The binder covers a mostly helical surface of the ComK protein from Anaerococcus, where aromatic side chains and methionines lie among charged residues. The binder itself is a three-helix miniprotein of 63 residues.

Target sequence: MDKVVAILPTIIKGVGIGCEVYTNKKVFVDRRSCEVFLKHMACERSISVKLMHKNIREILKVSRNLPYCIDAFNVFFPFKINQTENDDFRRGFVNCYYVRDIKNSTIILKNGMTLSSLNRDRALKNNFNNASKIMYMKFARDMAKMRRSMDFIDEIAL

Starting binder: MSEEDKLYAYFYKDAEFRRKVLRMFSFREEYQEAGGKDPEVKAKLKQAVIDARDYQAELEERL

Computed backbone of the complex, before any changes:
């Protein structure tokens, strides 16, 4: 599966608001809005977004701009890309893992791509830091779980 | 301190540990994409798990 780097709102003629999905290999358009696309990614892994966001709210102690945690390599945070009243067109989402730097209201990605935001640096960095905490906790949990499996094998292996 | 809490702290503090763990998870993803049947990828995954464990032990000795 191609690695999703960013999910940006777009207008599709004759359909409405969908998203452009940027991967490490290509860009494609999906007829679903950014958040419906993220929900689809979660559902493919049997993850409830409602439960996901409930848990993240409790961990981070915040109620707005919550990241989506699909798995350890796919934690997405929101940023404002368009000035509009339409929530589906206002925000894009970026994979925390691929962020190299944030400066001058611009998200700079590890592949050199840049994403201009209407958020100020402080708001962008806050969203990035929140997503990074969730990513690190997911890595730590997955690592401990994998090690328990390997420790069992090592105990009985030759 | 739980194993998860300890690992979170090391992730936060140590860039090389992050790199080793990310490499391990990349091989796990590759192994799963191959249907869990590719013995070459399984061997790489096992080695990556060992490498991260060994690095953590070195890190803990420095702390």
């Amino acid at each position: 599966m191609d690695k999703v780097v960013a999910i940006l709102p777009t207008i599709i003629k004759g359909v409405g608001i969908g998203c452009e999905v940027y991967t490490n290999k290509k860009v494609f358009v999906d007829r679903r809005s950014c958040e419906v696309f993220l929900k689809h990614m979660a559902c493919e892994r049997s993850i409830s977004v409602k439960l996901m966001h409930k848990n993240i709210r409790e961990i981070l102690k915040v109620s707005r701009n919550l990241p989506y945690c699909i798995d350890a390599f796919n934690v997405f945070f929101p940023f404002k890309i368009n000035q509009t009243e339409n929530d589906d067109f206002r925000r894009g989402f970026v994979n925390c893992y691929y962020v190299r730097d944030i400066k001058n209201s611009t998200i700079i990605l590890k592949n050199g791509m840049t994403l201009s935001s209407l958020n100020r640096d402080r708001a962008l960095k806050n969203n990035f830091n929140n997503a990074s905490k969730i990513m690190y906790m997911k890595f730590a949990r997955d690592m401990a779980k994998m090690r328990r499996s390997m420790d069992f094998i090592d105990e009985i292996a030759l | 301190m739980s194993e998860e809490d300890k690992l979170y702290a090391y992730f936060y503090k140590d860039a090389e540990f992050r790199r080793k763990v990310l490499r391990m998870f990349s091989f796990r993803e590759e192994y799963q994409e191959a249907g869990g049947k590719d013995p070459e990828v399984k061997a790489k995954l096992k080695q990556a798990v060992i490498d991260a464990r060994d690095y953590q032990a070195e890190l803990e000795e420095r702390l």

All structures and binding outcomes here are computed predictions, not measurements. Each variant is compared with the parent, the best design so far. Mutations are always in the binder, and residues numbered above 63 always belong to the target.

## Variant 1

Q: Phe11, in the binder's first helix, rests against target Tyr136 and Phe139. Would methionine in place of Phe11 be a gain or a loss for binding?

A: A large predicted gain, and this becomes the parent. Met11 keeps the same partners, while binder Arg18 gains a hydrogen bond to Tyr136, Tyr12 reaches Lys133 and Glu4 reaches Ala140. A flexible chain may fit beside the target's rings better than a rigid one, letting its neighbours settle.

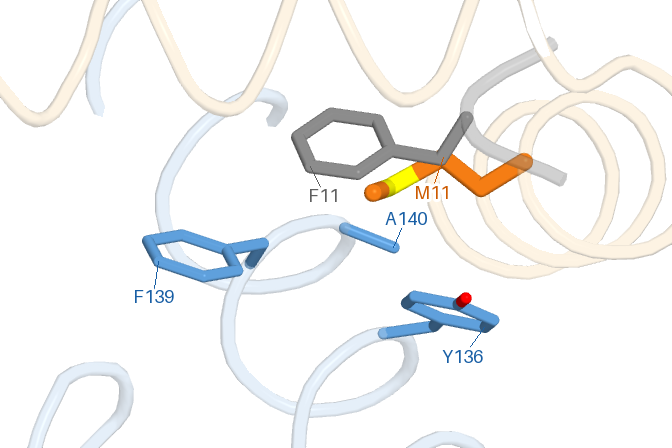
Methionine in place of Phe11 near Tyr136, Phe139 and Ala140, with the old side chain gray, the new one orange and target residues blue. The close-ups each come from a single predicted structure, whose polar contacts are dashed; some don't hold up in repeat predictions, and the text doesn't count them.

## Variant 2

Q: In the second helix, Phe25 sits among Phe73, Phe139, Asp142, Met143 and Met146, while Glu29 touches Phe73 and forms a salt bridge with target Lys3. What happens to affinity with tyrosine in place of Phe25 and isoleucine in place of Glu29?

A: Predicted affinity falls sharply. Tyr25 hydrogen-bonds to Asp142 but leaves both methionines, and the binder's salt bridges to target Lys3 disappear. The hydroxyl may pull the ring out of position, though either mutation could be responsible.

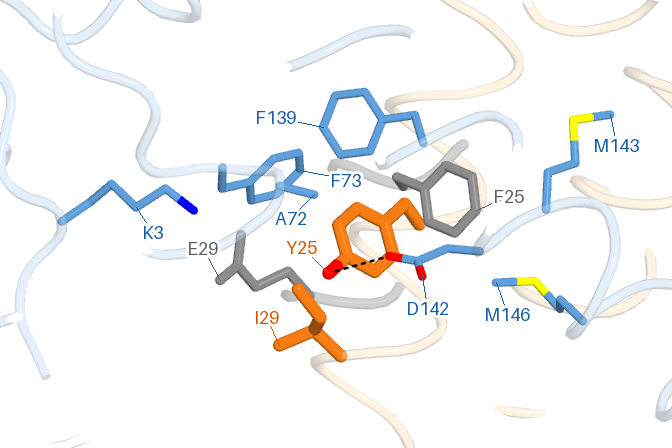
Tyrosine in place of Phe25 and isoleucine in place of Glu29, with target Lys3, Phe73, Asp142 and Met143.

## Variant 3

Q: Lys46, in the third helix, only grazes Ile156 and Leu158. What would you expect histidine in place of Lys46 to do to binding, if anything?

A: Probably nothing: the prediction is about level, and the parent stays. His46 has no lasting target contact, and binder Phe25 slips off Met146. The lysine presumably contributes little here.

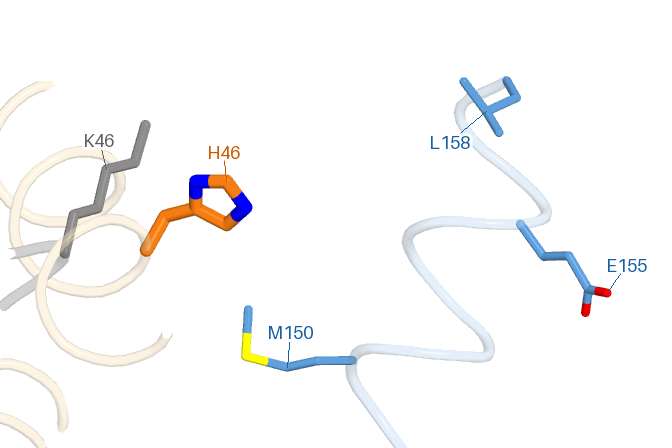
Histidine in place of Lys46, with target Met150, Glu155 and Leu158.

## Variant 4

Q: Ser26, in the second helix, hydrogen-bonds to target Tyr97. Does tyrosine in place of Ser26 strengthen or weaken the complex?

A: It does neither in the model, so the serine stays. Tyr26 gives up the hydrogen bond and merely brushes Phe73, suggesting that the bond is dispensable and the ring finds little to grip.

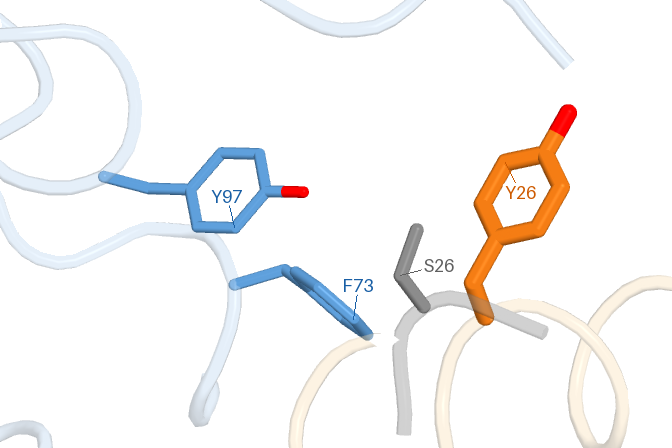
Tyrosine in place of Ser26, with target Phe73 and Tyr97.

## Variant 5

Q: Glu29 pairs with target Lys3 and touches Phe73, while Val49, in the third helix, leans on Ile156. Would lysine in place of Glu29 and alanine in place of Val49 be a gain or a loss?

A: A predicted gain, and both are carried forward. Lys29 still lies against Phe73, but the salt bridges from binder positions 29 and 33 to target Lys3 vanish, and Ala49 makes no consistent contact. These losses do not explain the improvement, though they suggest that pairing with that lysine is optional.

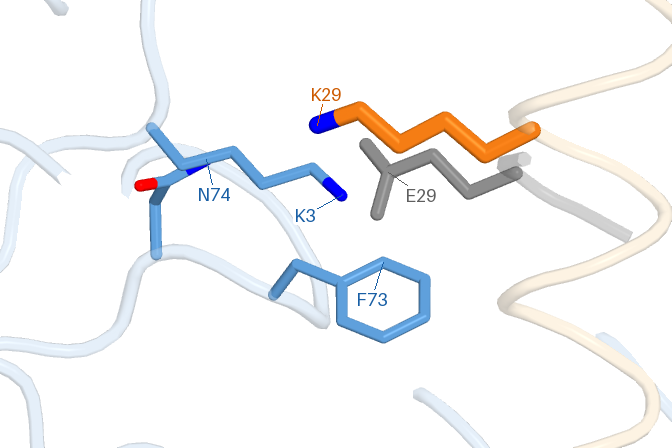
Lysine in place of Glu29, with target Lys3, Phe73 and Asn74.

## Variant 6

Q: Leu7, in the first helix, lies over Ala140, Met143 and Ala144, and Lys29 touches Phe73. How does affinity respond to phenylalanine in place of Leu7 and methionine in place of Lys29?

A: Modelled affinity falls. Phe7 extends to Arg147, and Met29 adds contact with target Lys3, but binder Glu3 loses its salt bridge to Arg147. The ring may crowd that pair apart, although the methionine's share is unknown.

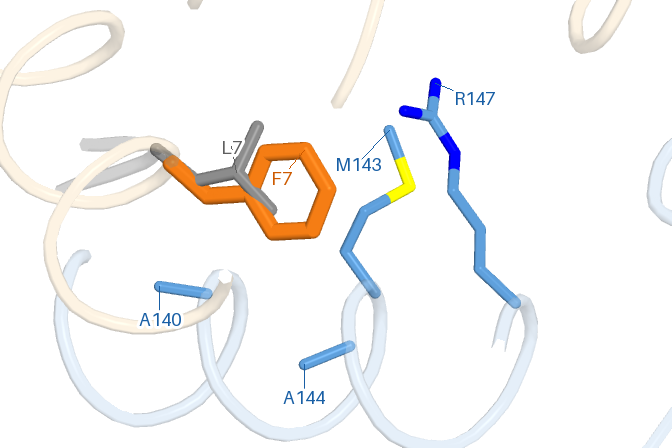
Phenylalanine in place of Leu7, with target Ala140, Met143, Ala144 and Arg147.

## Variant 7

Q: Glu4, in the first helix, touches Ala140 and forms a salt bridge with Arg141; Phe17, in the second, rests on Met143. What would you expect from aspartate in place of Glu4 and tyrosine in place of Phe17?

A: Probably weaker binding, according to the prediction. Asp4 pairs with Arg148 instead, leaving Ala140 and Arg141, and Tyr17 hardly reaches Met143. The shorter acid, the more polar ring or both may loosen the packing.

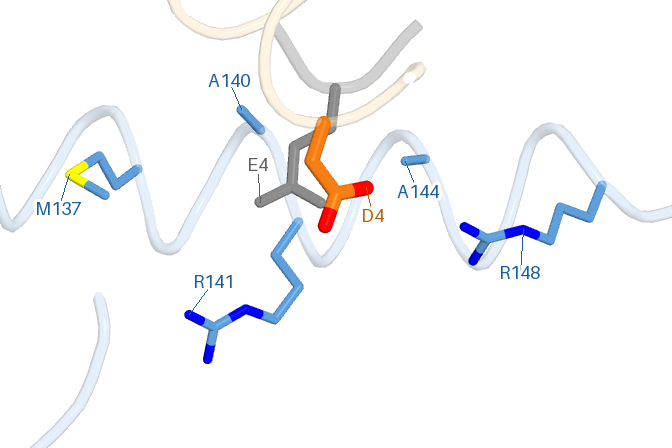
Aspartate in place of Glu4, with target Ala140, Arg141 and Arg148.

## Variant 8

Q: Met11 contacts Tyr136 and Phe139, and Phe25 contacts Phe73, Phe139, Asp142 and Met143. Do phenylalanine in place of Met11 and tyrosine in place of Phe25 strengthen or weaken the complex?

A: They weaken it greatly in the model. Phe11 adds Ala140, while Tyr25 trades packing on Met143 for Met146 and hydrogen-bonds to the backbone of Phe139 and Met143. Undoing the first variant's mutation is probably costly by itself, so the tyrosine cannot take all the blame.

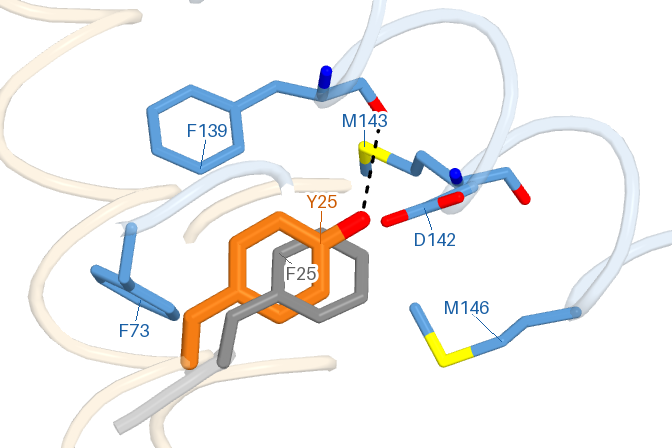
Tyrosine in place of Phe25, with target Phe73, Phe139, Asp142, Met143 and Met146.

## Variant 9

Q: Met24 lies against Met143 and Met146, next to Phe25 in its largely hydrophobic site. Would valine in place of Met24 and proline in place of Phe25 be a gain or a loss?

A: A large predicted loss. Val24 keeps both methionines, but Pro25 reaches only Phe73 and Phe139. Proline is small and lacks the backbone hydrogen a helix needs, making it the likelier cause.

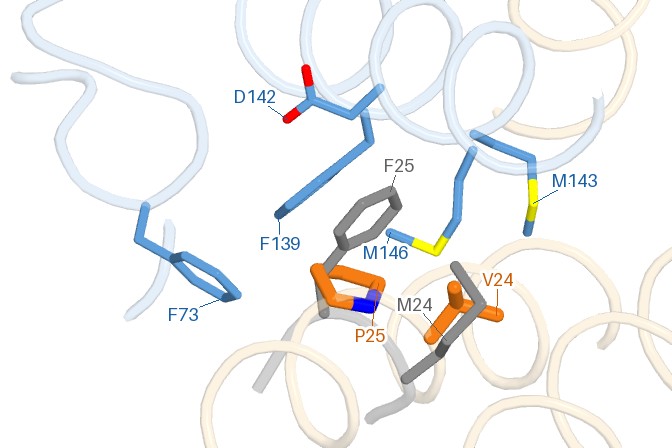
Valine in place of Met24 and proline in place of Phe25, with target Phe73, Phe139, Met143 and Met146.

## Variant 10

Q: Arg18, in the second helix, lies against Tyr136 and hydrogen-bonds to it; Ile50, in the third, touches Ala157. What happens to affinity with glutamate in place of Arg18 and threonine in place of Ile50?

A: Predicted affinity drops steeply, and the binder cannot be placed reliably. Glutamate lacks arginine's reach and hydrogen-bond donors, and threonine offers less hydrophobic surface than isoleucine. Either change could matter.

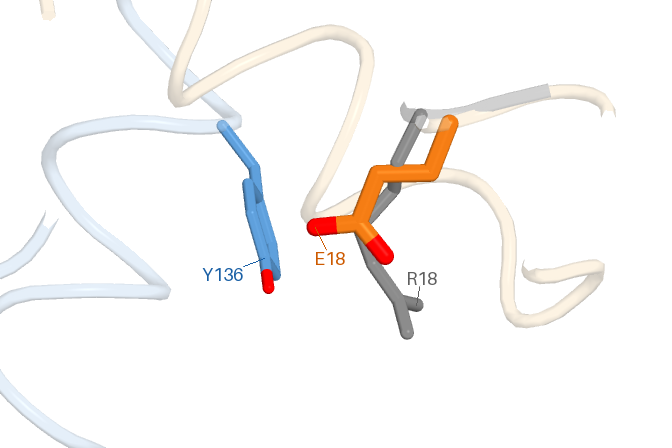
Glutamate in place of Arg18 near target Tyr136, with the variant overlaid on the parent's pose.

## Variant 11

Q: Arg53, in the third helix, makes glancing contact with Arg147, Ala157 and Leu158. What should methionine in place of Arg53 do to binding, if anything?

A: Probably weaken it: the prediction is worse than the parent's. Met53 only skims Arg147 and Ile153, while binder Phe25 regains Met146. The contacts offer no clear explanation.

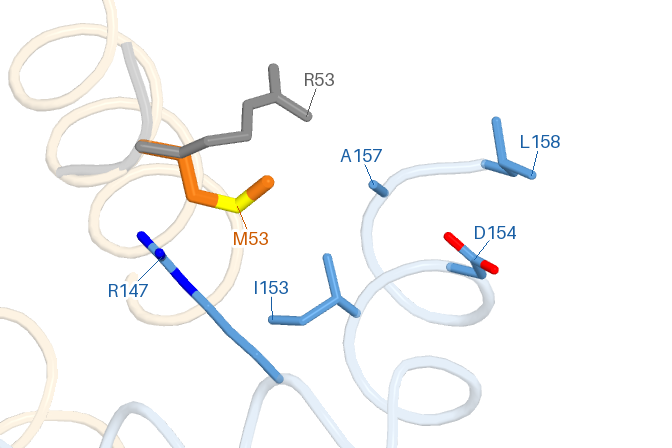
Methionine in place of Arg53, with target Arg147, Ile153, Ala157 and Leu158.

## Variant 12

Q: Phe25 touches Phe73, Phe139, Asp142 and Met143, and Ile50 touches Ala157. Is the complex stronger or weaker with tyrosine in place of Phe25 and leucine in place of Ile50?

A: Much weaker, as modelled. Tyr25 hydrogen-bonds to Asp142, and Leu50 loses steady contact with the target. Although never tested alone, tyrosine has now given up packing on Met143 in three poor variants, suggesting that its hydroxyl suits this site badly.

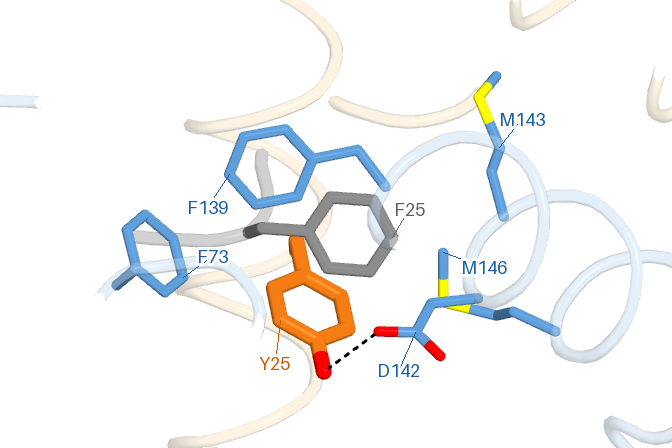
Tyrosine in place of Phe25, with target Phe139, Asp142 and Met143.

## Variant 13

Q: Leu7 covers Ala140, Met143 and Ala144, while Ser26 now only brushes Phe73 and Tyr97. Would isoleucine in place of Leu7 and alanine in place of Ser26 be a gain or a loss?

A: A predicted gain, and both join the parent. Neither position changes partners, so any reason is tentative. Isoleucine may fit the small alanines more snugly, or Ala26 may steady the binder's helix.

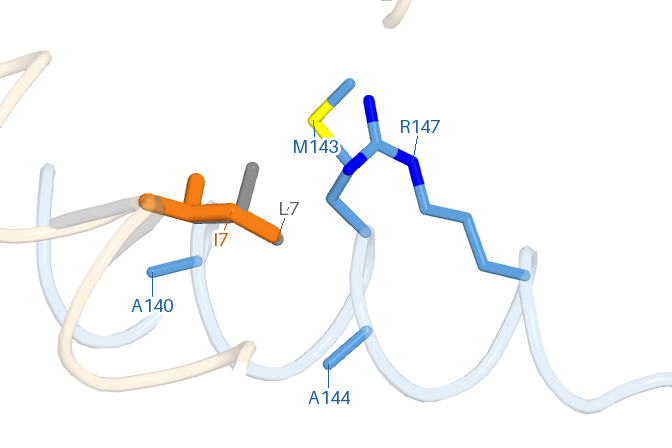
Isoleucine in place of Leu7, with target Ala140, Met143 and Ala144.

## Variant 14

Q: In the third helix, Lys42 lies against Glu155, and Leu45 lightly touches Phe152. What happens to affinity with proline in place of Lys42 and asparagine in place of Leu45?

A: Computed affinity falls a long way. Neither new residue holds on to the target, and binder Arg28 loses its salt bridge to Asp142. Both residues are poor helix formers, so the binder's own structure may suffer.

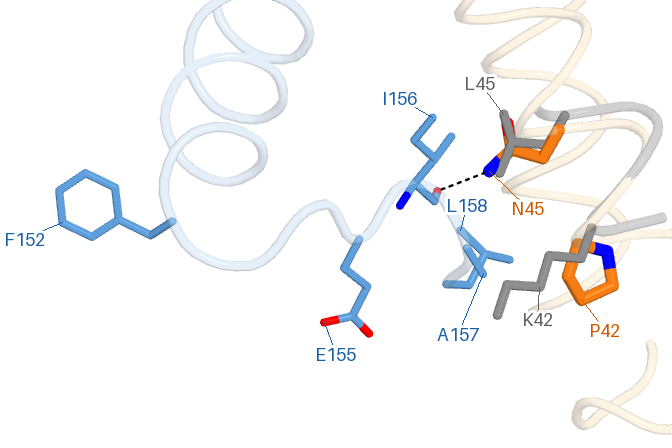
Proline in place of Lys42 and asparagine in place of Leu45, with target Phe152 and Glu155.

## Variant 15

Q: Tyr12, in the first helix, contacts Lys133 and Tyr136, and Leu45 grazes Phe152. What would you expect from leucine in place of Tyr12 and phenylalanine in place of Leu45?

A: Probably stronger binding: the prediction improves, and this becomes the parent. Leu12 keeps only Tyr136, while Phe45 now rests on Met146. Aromatic rings pack well against methionine, a plausible source of the gain, though the two mutations are not tested separately.

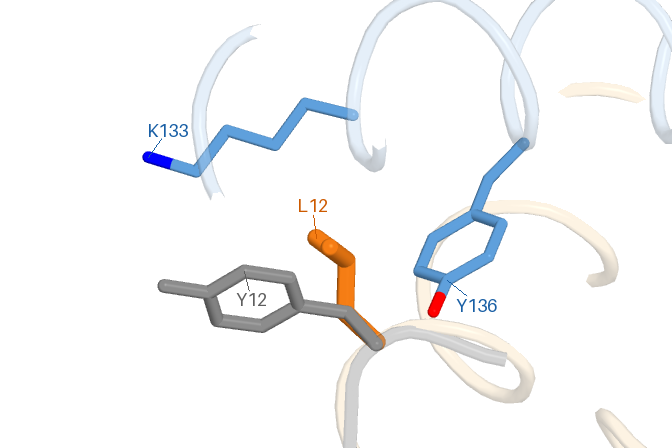
Leucine in place of Tyr12, with target Lys133 and Tyr136.

## Variant 16

Q: Phe25 is surrounded by Phe73, Phe139, Asp142, Met143 and Met146, whereas Arg53 just reaches Arg147. Do glycine in place of Phe25 and tryptophan in place of Arg53 strengthen or weaken the complex?

A: They weaken it severely in the prediction, which finds no trustworthy binding arrangement. Glycine removes the whole ring and makes helices less stable, so it is the main suspect, though this variant cannot clear the tryptophan.

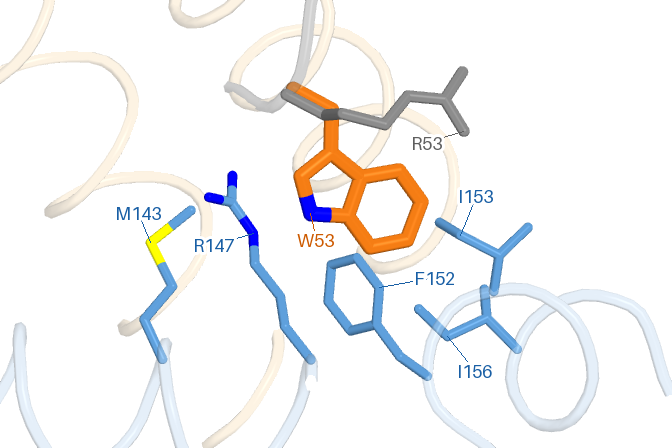
Tryptophan in place of Arg53 near target Met143, Arg147 and Phe152, with the variant overlaid on the parent's pose.

## Variant 17

Q: Ala9, in the first helix, makes no regular target contact, and Arg53 grazes Arg147. Would glutamine in place of Ala9 and tryptophan in place of Arg53 be a gain or a loss?

A: Neither one, as predicted, so the parent stays. Gln9 remains off the interface, while Trp53 settles against Met143, Met146, Arg147 and Met150 without evident benefit. Its being tolerated here points to glycine as the previous variant's problem.

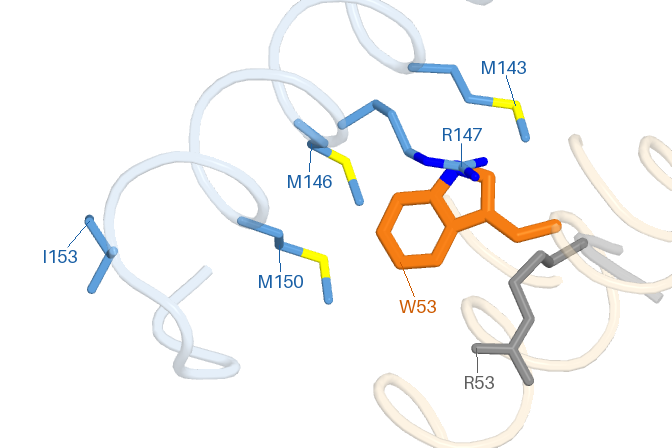
Tryptophan in place of Arg53, with target Met143, Met146, Arg147 and Met150.

## What the predictions favor

The best design is variant 15, predicted to bind far better than the start, with a confidently modelled interface. It carries Ile7, Met11, Leu12, Ala26, Lys29, Phe45 and Ala49.

Its sequence: MSEEDKIYAYMLKDAEFRRKVLRMFAFRKEYQEAGGKDPEVKAKFKQAAIDARDYQAELEERL

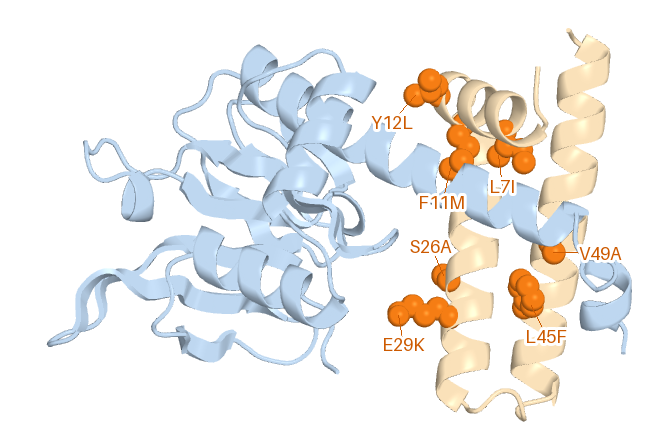
The whole final complex, with the target pale blue, the binder pale orange and side chains that differ from the start as orange spheres.

The predictions favor hydrophobic cover along the target helix from Tyr136 to Met146. The clearest preference is methionine over phenylalanine at binder position 11, against Tyr136 and Phe139. Phenylalanine at 25 appears central, since every variant replacing it fares far worse. Paired mutations also support an aliphatic side chain at 7, over the target's alanines, and an aromatic one at 45, against Met146.

Around this core, the best model retains binder Arg18 on Tyr136 and salt bridges from binder Glu3, Glu4 and Arg28 to target Arg147, Arg141 and Asp142, respectively. Binder positions 26 and 46 look more forgiving, and pairing with target Lys3 seems unnecessary.

The predictions argue against tyrosine, proline or glycine at 25, methionine at 53 and poor helix formers in the third helix. They also caution against combining an acid at 18 with a polar residue at 50, and against assuming that extra contacts alone improve binding.